A phenylalanine projects from a helix of methylmalonyl-CoA epimerase, marking a site that also takes in a neighbouring strand and acidic loops. This enzyme, from an unclassified member of candidate division Zixibacteria, is the target of a nanobody. All structures here are modelled, and every effect on binding is a prediction drawn from them.

Target sequence: MIEKIAHIGIAVRDIEKHLSLYRDVMGMKVGERVKVPDQGVEVVFLETGDTKIELLQPLNEDANINKFLEKRGEGQHHICLEVDDIEAELRKLEENGIQLIDKKPRKGACGEMVAFLHPKSTGGVLIELEQKKK

Starting nanobody: QVQLQESGGGLVQAGGSLRLSCAAAGRMDSNWNIGWFRQAPGKEREFVGTMKWVSGSTYYADSVKGRFIISRDNAKNTVYLQMNSLKPEDTAVYYCAAEKFNEYGVPTLAYWGQGTQVTVSS

Predicted complex (target, then binder):
């Protein structure tokens, strides 16, 4: 089952510039900040009640997320949905003809199991599923 | 389809050096990275370093930065991991991986080698 929105990911060129808005003006609490070297990004979470905003910054000018930034600019990158049983959800999605990027879960930035749906099946939105902690 | 074959693992004393090789076969373009991961016994696979296939730009995990160097022999389609100043904590099975990235920067395909054992004795 889909439980909630775990986070909304926003691609940015410079986390600190955006923290001047979210933290300093809007007063949001800054949570975990994590480097994800295999994806070439650094992320920081901003707490908003039951969900979070995740700012994603490239680690360098050759990080693969720069292709997104060059083509679309800074902005909303993905939506992450928390699920109770990620393997059951992936199976249901595939059975209903939804195109998946990940047919099997993999580890996400903070160690939780995740999987991406293909944007062609979602109206152009990159959707991430994240396994609820037990 | 991409095929990868690692070689060059072995036993080495702390402070020593090893060079791993990854022979790559298959078509890769500017959307591909080729890189190195490692897995120590009882631990999760961890990122070591990566190279963009076309540009040759590299990025390394903090734990190996300054000690490990990724390079490529253009004539052979072979990627190397030069490991210097080796420590016992570098003991692991080392995997070469080729990953294709989409426009969101998300890997959509991954091909893995079989792994090569590196053991660093104290």
């Amino acid at each position: 089952m889909i439980e909630k929105i775990a986070h909304i990911g926003i691609a940015v060129r410079d986390i600190e510039k955006h923290l001047s808005l979210y933290r300093d003006v809007m007063g949001m609490k800054v949570g975990e900040r994590v480097k994800v070297p295999d994806q070439g990004v650094e992320v920081v979470f901003l707490e908003t009640g039951d969900t979070k905003i995740e700012l994603l910054q490239p680690l360098n000018e050759d990080a693969n997320i720069n292709k997104f930034l060059e083509k679309r600019g800074e902005g909303q990158h993905h939506i992450c949905l928390e699920v109770d049983d990620i393997e059951a959800e992936l199976r249901k999605l595939e059975e209903n003809g939804i195109q998946l990027i990940d047919k099997k879960p993999r580890k996400g930035a903070c160690g939780e199991m995740v999987a991406f749906l293909h944007p062609k099946s979602t109206g152009g939105v990159l959707i991430e599923l994240e396994q609820k902690k037990k | 389809q991409v095929q990868l074959q690692e070689s060059g693992g072995g036993l080495v004393q702390a402070g020593g050096s090893l060079r791993l090789s990854c022979a790559a076969a298959g078509r890769m373009d500017s959307n591909w990275n080729i890189g190195w991961f490692r897995q120590a016994p009882g631990k999760e696979r961890e990122f070591v370093g990566t190279m963009k296939w076309v540009s040759g730009s590299t990025y390394y995990a903090d734990s190996v930065k300054g000690r490990f160097i990724i390079s490529r022999d253009n004539a052979k389609n072979t990627v190397y991991l030069q490991m210097n100043s080796l420590k016992p904590e570098d003991t692991a099975v080392y995997y070469c991986a080729a990953e294709k990235f989409n426009e969101y920067g998300v890997p959509t395909l991954a091909y893995w080698g079989q792994g090569t054992q590196v053991t660093v004795s104290s």

Residues are numbered sequentially along each chain, not by an antibody scheme. Edits always refer to the nanobody, and the starting sequence is the first working design.

## Variant 1

N31M with Y104E is predicted to be strongly deleterious. In the starting design, CDR1 Asn31 hydrogen-bonds to target Lys67. CDR3 Tyr104 packs against target Phe68, His77, Pro119 and Leu126, and hydrogen-bonds to Arg72, His77 and the Gly124 backbone. The variant has no reliable pose, plausibly because glutamate puts a charge among largely nonpolar neighbours.

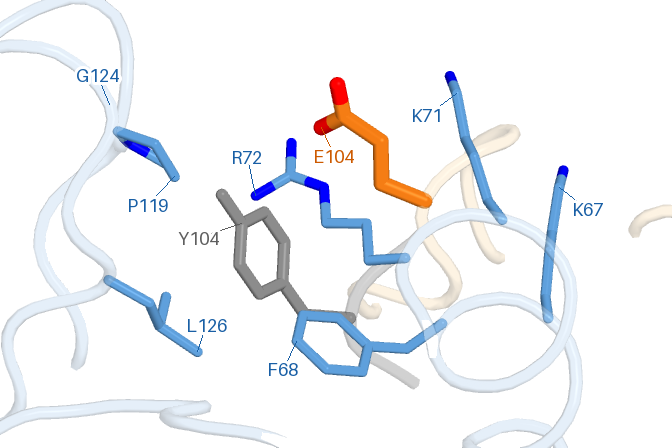
Y104E is overlaid on the earlier pose near target Phe68, Arg72 and Pro119, with the old side chain gray, the new one orange and target residues blue. Only one of the repeated predictions is pictured each time, with dashes for its possible hydrogen bonds; a bond that most other predictions lack is treated as absent in the text.

## Variant 2

With S57G and P107T, the modelled interface improves. CDR2 position 57 gives up its hydrogen bond and packing with target Asp62, while CDR3 position 107 exchanges packing on target Arg106 for a backbone hydrogen bond. Nanobody Tyr59 also reaches target Asn60. Removing proline may free the backbone, though neither edit is isolated. Both enter the working design.

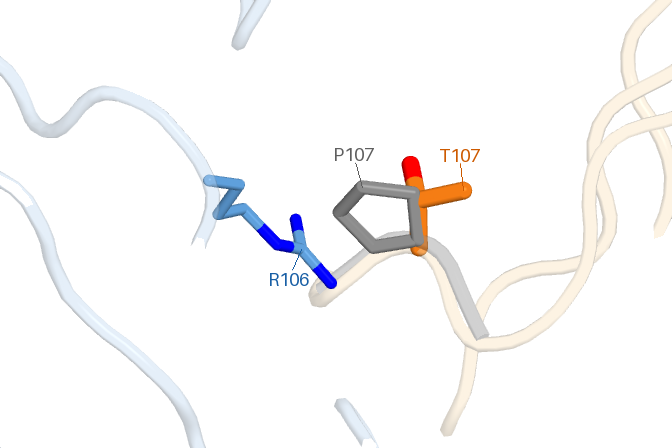
P107T is shown beside target Arg106.

## Variant 3

K52N and G57R come out behind in the prediction. CDR2 Lys52 packs on target Asp62 and hydrogen-bonds to Asn64, whereas the shorter asparagine makes no lasting contact. Nanobody Arg57 gains a salt bridge to Asp62, apparently too little to compensate.

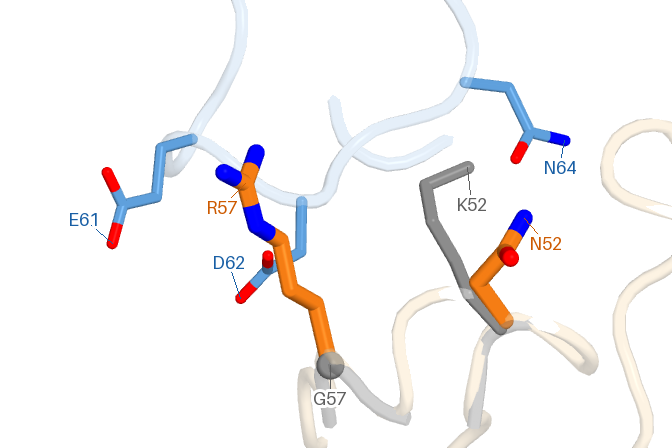
K52N and G57R appear with target Glu61, Asp62 and Asn64.

## Variant 4

The modelled interface deteriorates sharply with F101L and Y104L, both in CDR3. In the working design, Phe101 rests on target Asn64 and Lys67. Leucine keeps both positions hydrophobic but lacks their rings and the tyrosine hydroxyl. No dependable pose emerges, suggesting that hydrophobicity alone is insufficient.

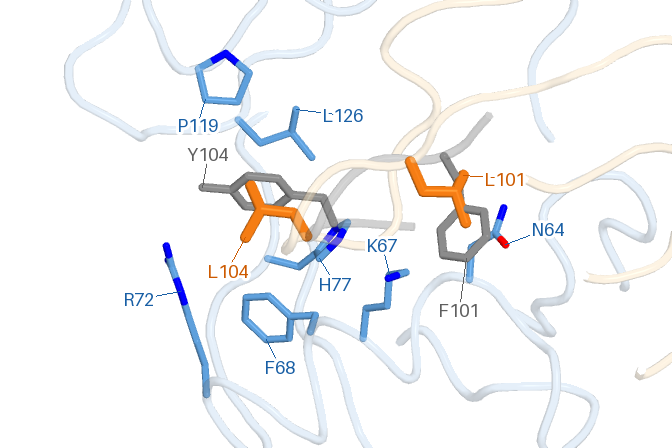
Y104L and F101L are drawn among target Asn64, Lys67, Phe68 and His77.

## Variant 5

E103Y with G105S falls far behind in the prediction. CDR3 Glu103 shares a backbone hydrogen bond with target Phe68, and Gly105 grazes target Asn64 and Ile65. The variant cannot be placed reliably. Added bulk on either side of nanobody Tyr104 may distort the loop.

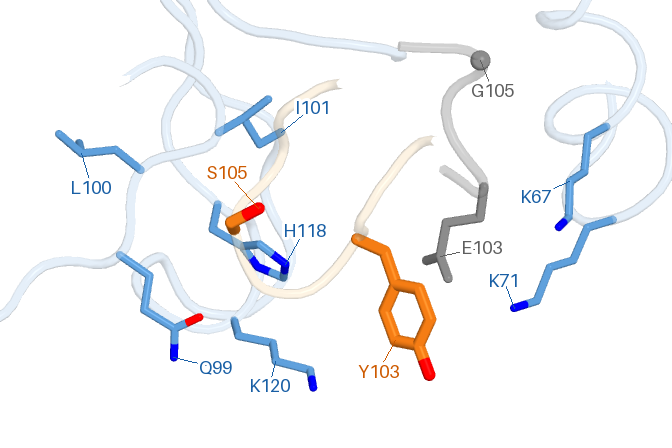
E103Y and G105S are overlaid on the earlier pose near target Lys67, Lys71 and Ile101.

## Variant 6

Y104K and T107N are predicted to be highly deleterious. Lysine removes the ring and would bring positive charge near target Arg72. Without a credible pose, it is unclear whether position 107 keeps its backbone bond to target Arg106.

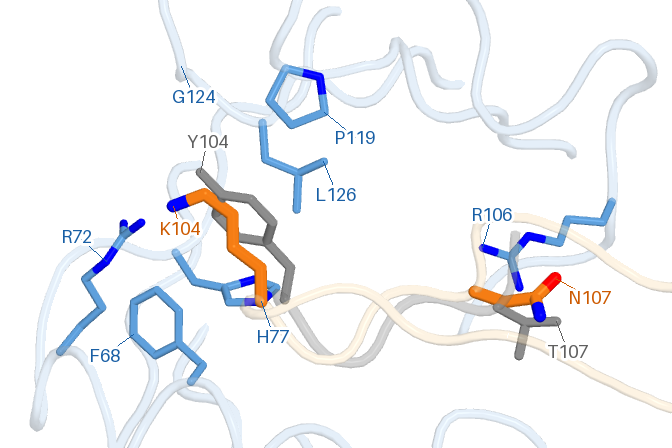
Y104K and T107N are shown with target Phe68, Arg72 and Arg106.

## Variant 7

Under F101T and Y104S, the modelled interface deteriorates severely. The pose is again uncertain. These small polar side chains probably cannot cover the target surface around Lys67 and Phe68, and serine's hydroxyl has far less reach than tyrosine's.

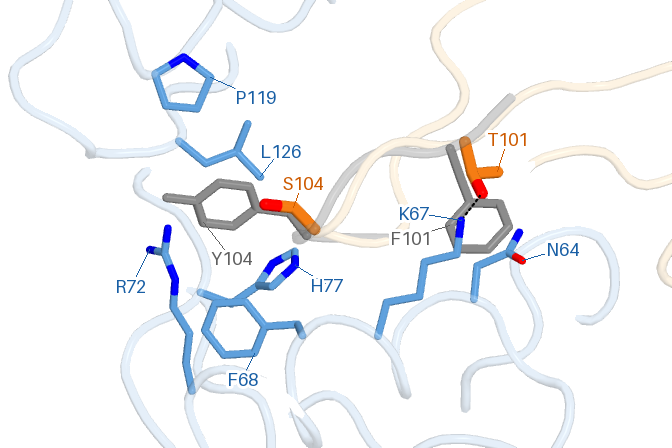
Y104S and F101T appear near target Lys67, Phe68 and Pro119.

## Variant 8

K52H with V106Y comes out far behind in the prediction, with no settled pose. Histidine is shorter than lysine and usually uncharged, so may suit target Asp62 poorly. CDR3 Val106 sits against target Phe116, where tyrosine could be too large. Either edit could be responsible.

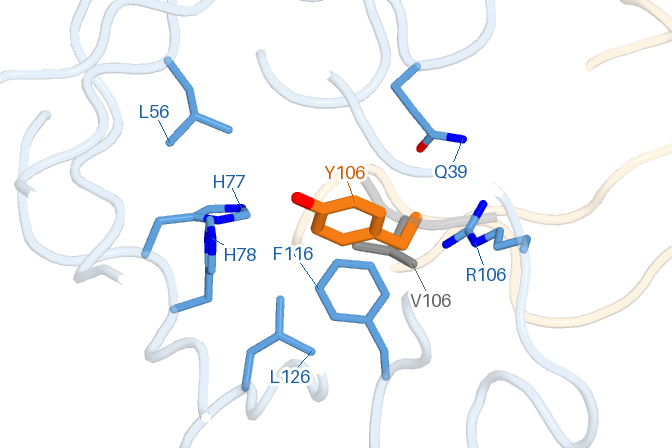
V106Y is drawn among target His77, Phe116 and Leu126.

## Variant 9

A strongly deleterious effect is predicted for N31W and Y104N. Tryptophan replaces a small hydrogen-bond partner of target Lys67, and asparagine offers polarity without tyrosine's broad packing face. No trustworthy pose results. Different partner edits have now accompanied the same collapse, pointing to loss of nanobody Tyr104 as the common cause.

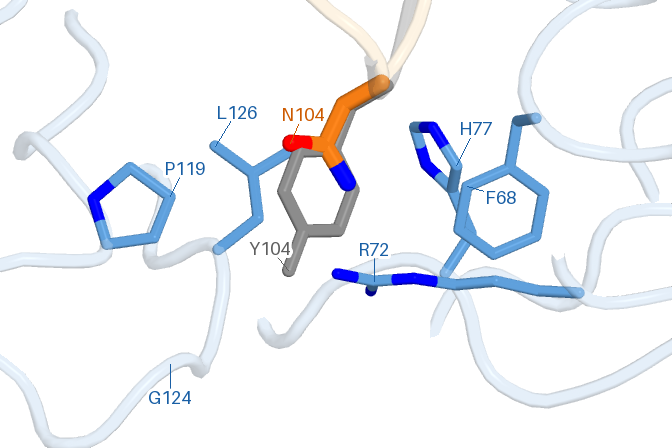
Y104N is shown with target Phe68, Arg72, His77 and Leu126.

## Variant 10

Y59R and E99R are predicted to be beneficial. CDR2 Tyr59 packs on target Pro37, Leu59 and Asn60; arginine instead hydrogen-bonds to the backbones of Pro37, Asp38 and Asp62 and lies against Gln39. At CDR3 position 99, a glutamate without steady contacts becomes an arginine salt-bridged to target Asp38. Positive charge appears to suit these acidic loops, although nanobody Lys52 loses its bond to target Asn64. The working design adopts both edits.

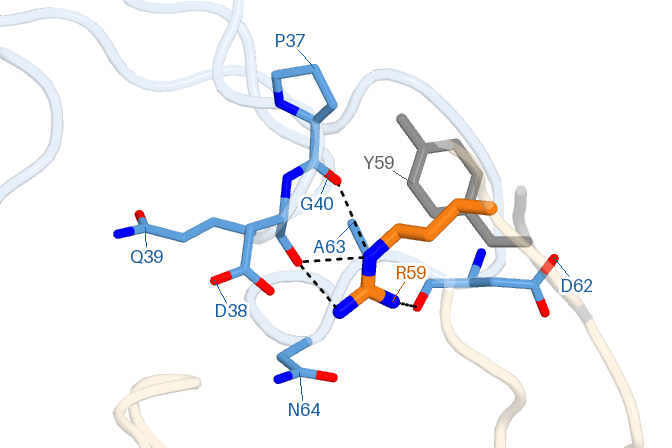
Y59R appears beside target Pro37, Asp38, Gln39 and Asp62.

## Variant 11

With N33I and K52R, the modelled interface deteriorates. CDR1 Asn33 hydrogen-bonds to target Asn64, which isoleucine only brushes. Nanobody Arg52 keeps the packing on target Asp62 and adds a bond to its backbone, while Thr107 gains one to target Arg106. A branched nonpolar group beside Asn64 may outweigh these gains.

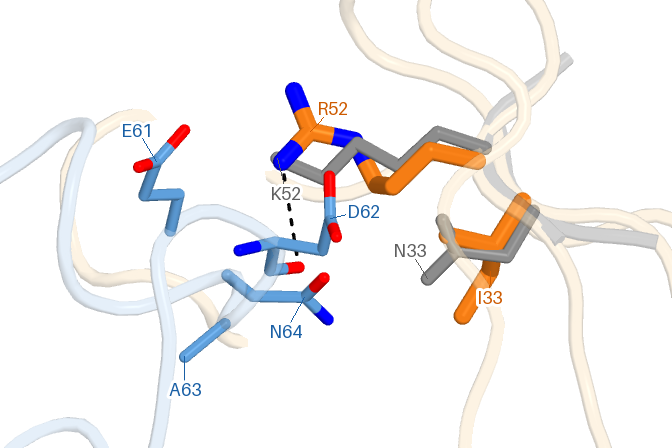
K52R and N33I are drawn near target Asp62 and Asn64.

## Variant 12

T58F with F101L is predicted to be neutral, so the working design stands. CDR2 position 58 only skims target Asp62 before and after. Nanobody Leu101 keeps target Asn64 but loses Lys67, and nanobody Arg59 gains a bond to Asn64. This tolerance further implicates Y104L in variant 4, although the background differs.

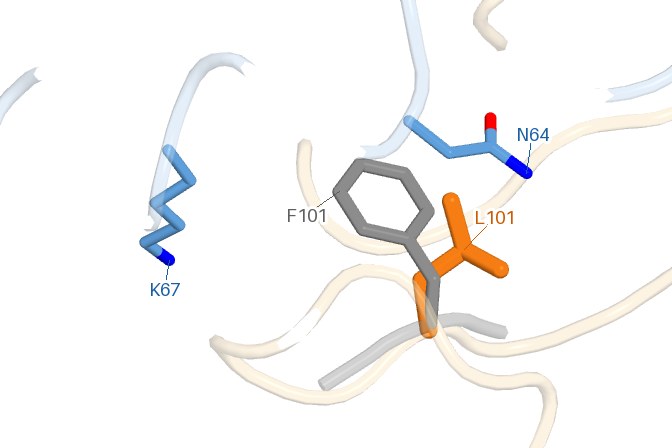
F101L is shown against target Asn64 and Lys67.

## Variant 13

G57S and E103Q come out behind in the prediction. Nanobody Ser57 restores its bond and packing with target Asp62. Gln103 keeps the backbone bond to target Phe68 but loses glutamate's salt bridge to Lys71. That loss may matter, though the bridge is not present in every model. Additional contacts from nanobody Phe37, Lys52 and Arg59 do not offset the setback.

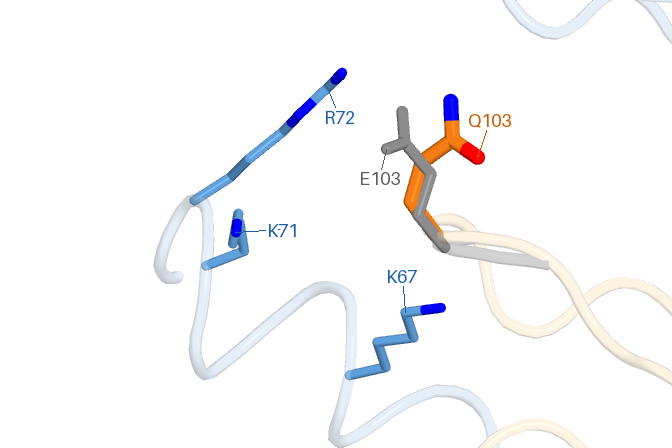
E103Q appears with target Lys67, Lys71 and Arg72.

## Variant 14

The modelled interface is essentially unchanged by N33G and F101Y, and neither is retained. Nanobody Gly33 loses the bond to target Asn64, and Tyr101 packs on Asn64 but not Lys67. Nanobody Thr108 leaves target Ile101, while Arg59 and the Gly105 backbone gain bonds to Asn64, possibly compensating. The Asn33 bond thus looks dispensable, so its loss alone hardly explains variant 11.

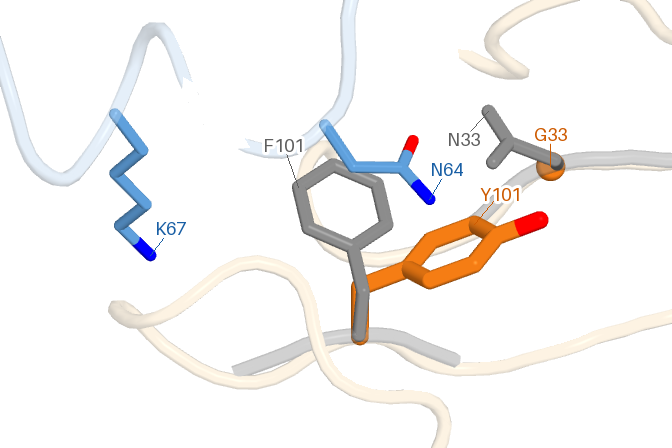
F101Y and N33G are drawn beside target Asn64 and Lys67.

## Variant 15

K52R with K100Y comes out ahead in the prediction. Nanobody Arg52 again adds a bond to the target Asp62 backbone, while CDR3 position 100 goes from no stable contact to a light touch on target Lys67. Nanobody Ser55 now bonds to Asp62, and Arg59 packs on target Asp38 and bonds to Asn64. The contrast with variant 11 suggests that the effect depends on K52R's partner edit. Both edits join the working design.

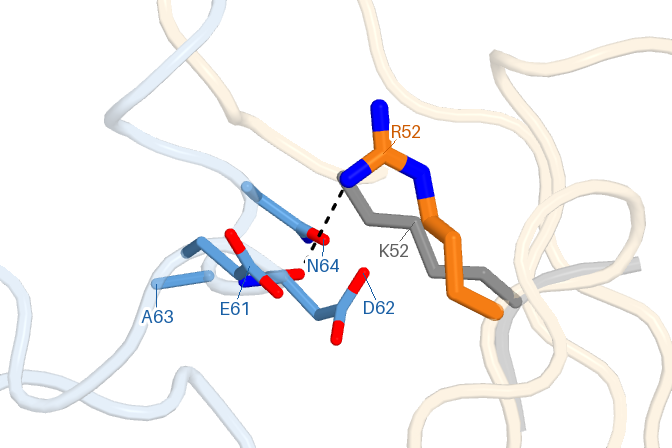
K52R is shown with target Glu61, Asp62, Ala63 and Asn64.

## Variant 16

G57P and N102T are predicted to be severely deleterious, leaving no convincing pose. Nanobody Gly57 only grazes target Asp62, as CDR3 Asn102 does target Lys67 and Ile101. Such light contacts do not explain the result; proline or a branched threonine may disturb loop shape.

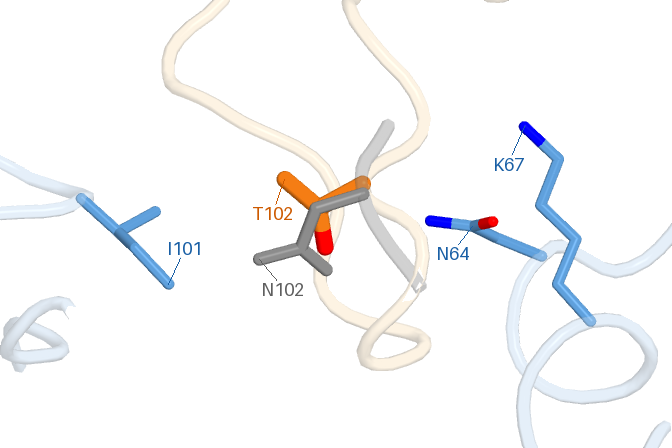
N102T appears near target Asn64, Lys67 and Ile101.

## What the predictions favor

Variant 15 is the best design overall, carrying K52R, S57G, Y59R, E99R, K100Y and P107T. It comes out far ahead of the start in the prediction, with a confidently modelled interface.

Final nanobody: QVQLQESGGGLVQAGGSLRLSCAAAGRMDSNWNIGWFRQAPGKEREFVGTMRWVSGGTRYADSVKGRFIISRDNAKNTVYLQMNSLKPEDTAVYYCAARYFNEYGVTTLAYWGQGTQVTVSS

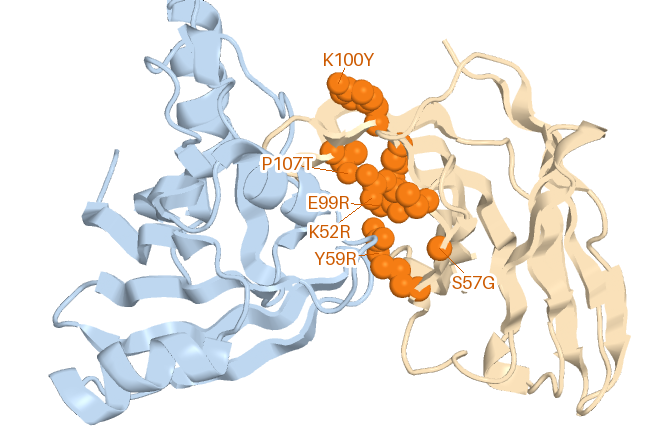
The final complex shows the target in pale blue and the nanobody in pale orange, with side chains that differ from the start as orange spheres.

The predictions favor a tyrosine at nanobody position 104, combining ring packing with hydrogen bonds around target Phe68, Arg72, His77 and Pro119. They also favor long, positive side chains toward the acidic loops: arginines at nanobody positions 52, 59 and 99, facing target Asp62 and Asp38.

Supporting positions in the best model are Val106 against target Ile101, Phe116 and Leu126, Thr107 bonding through its backbone to target Arg106, Glu103 beside target Phe68, and glycines at 57 and 105. Position 101 appears to accept phenylalanine, leucine or tyrosine over target Asn64.

Replacing nanobody Tyr104 is the clearest thing to avoid. Extra bulk at 103, 105 or 106, shorter residues at 52, isoleucine at 33, proline at 57 and threonine at 102 also look unfavorable, though all these inferences rest on paired edits.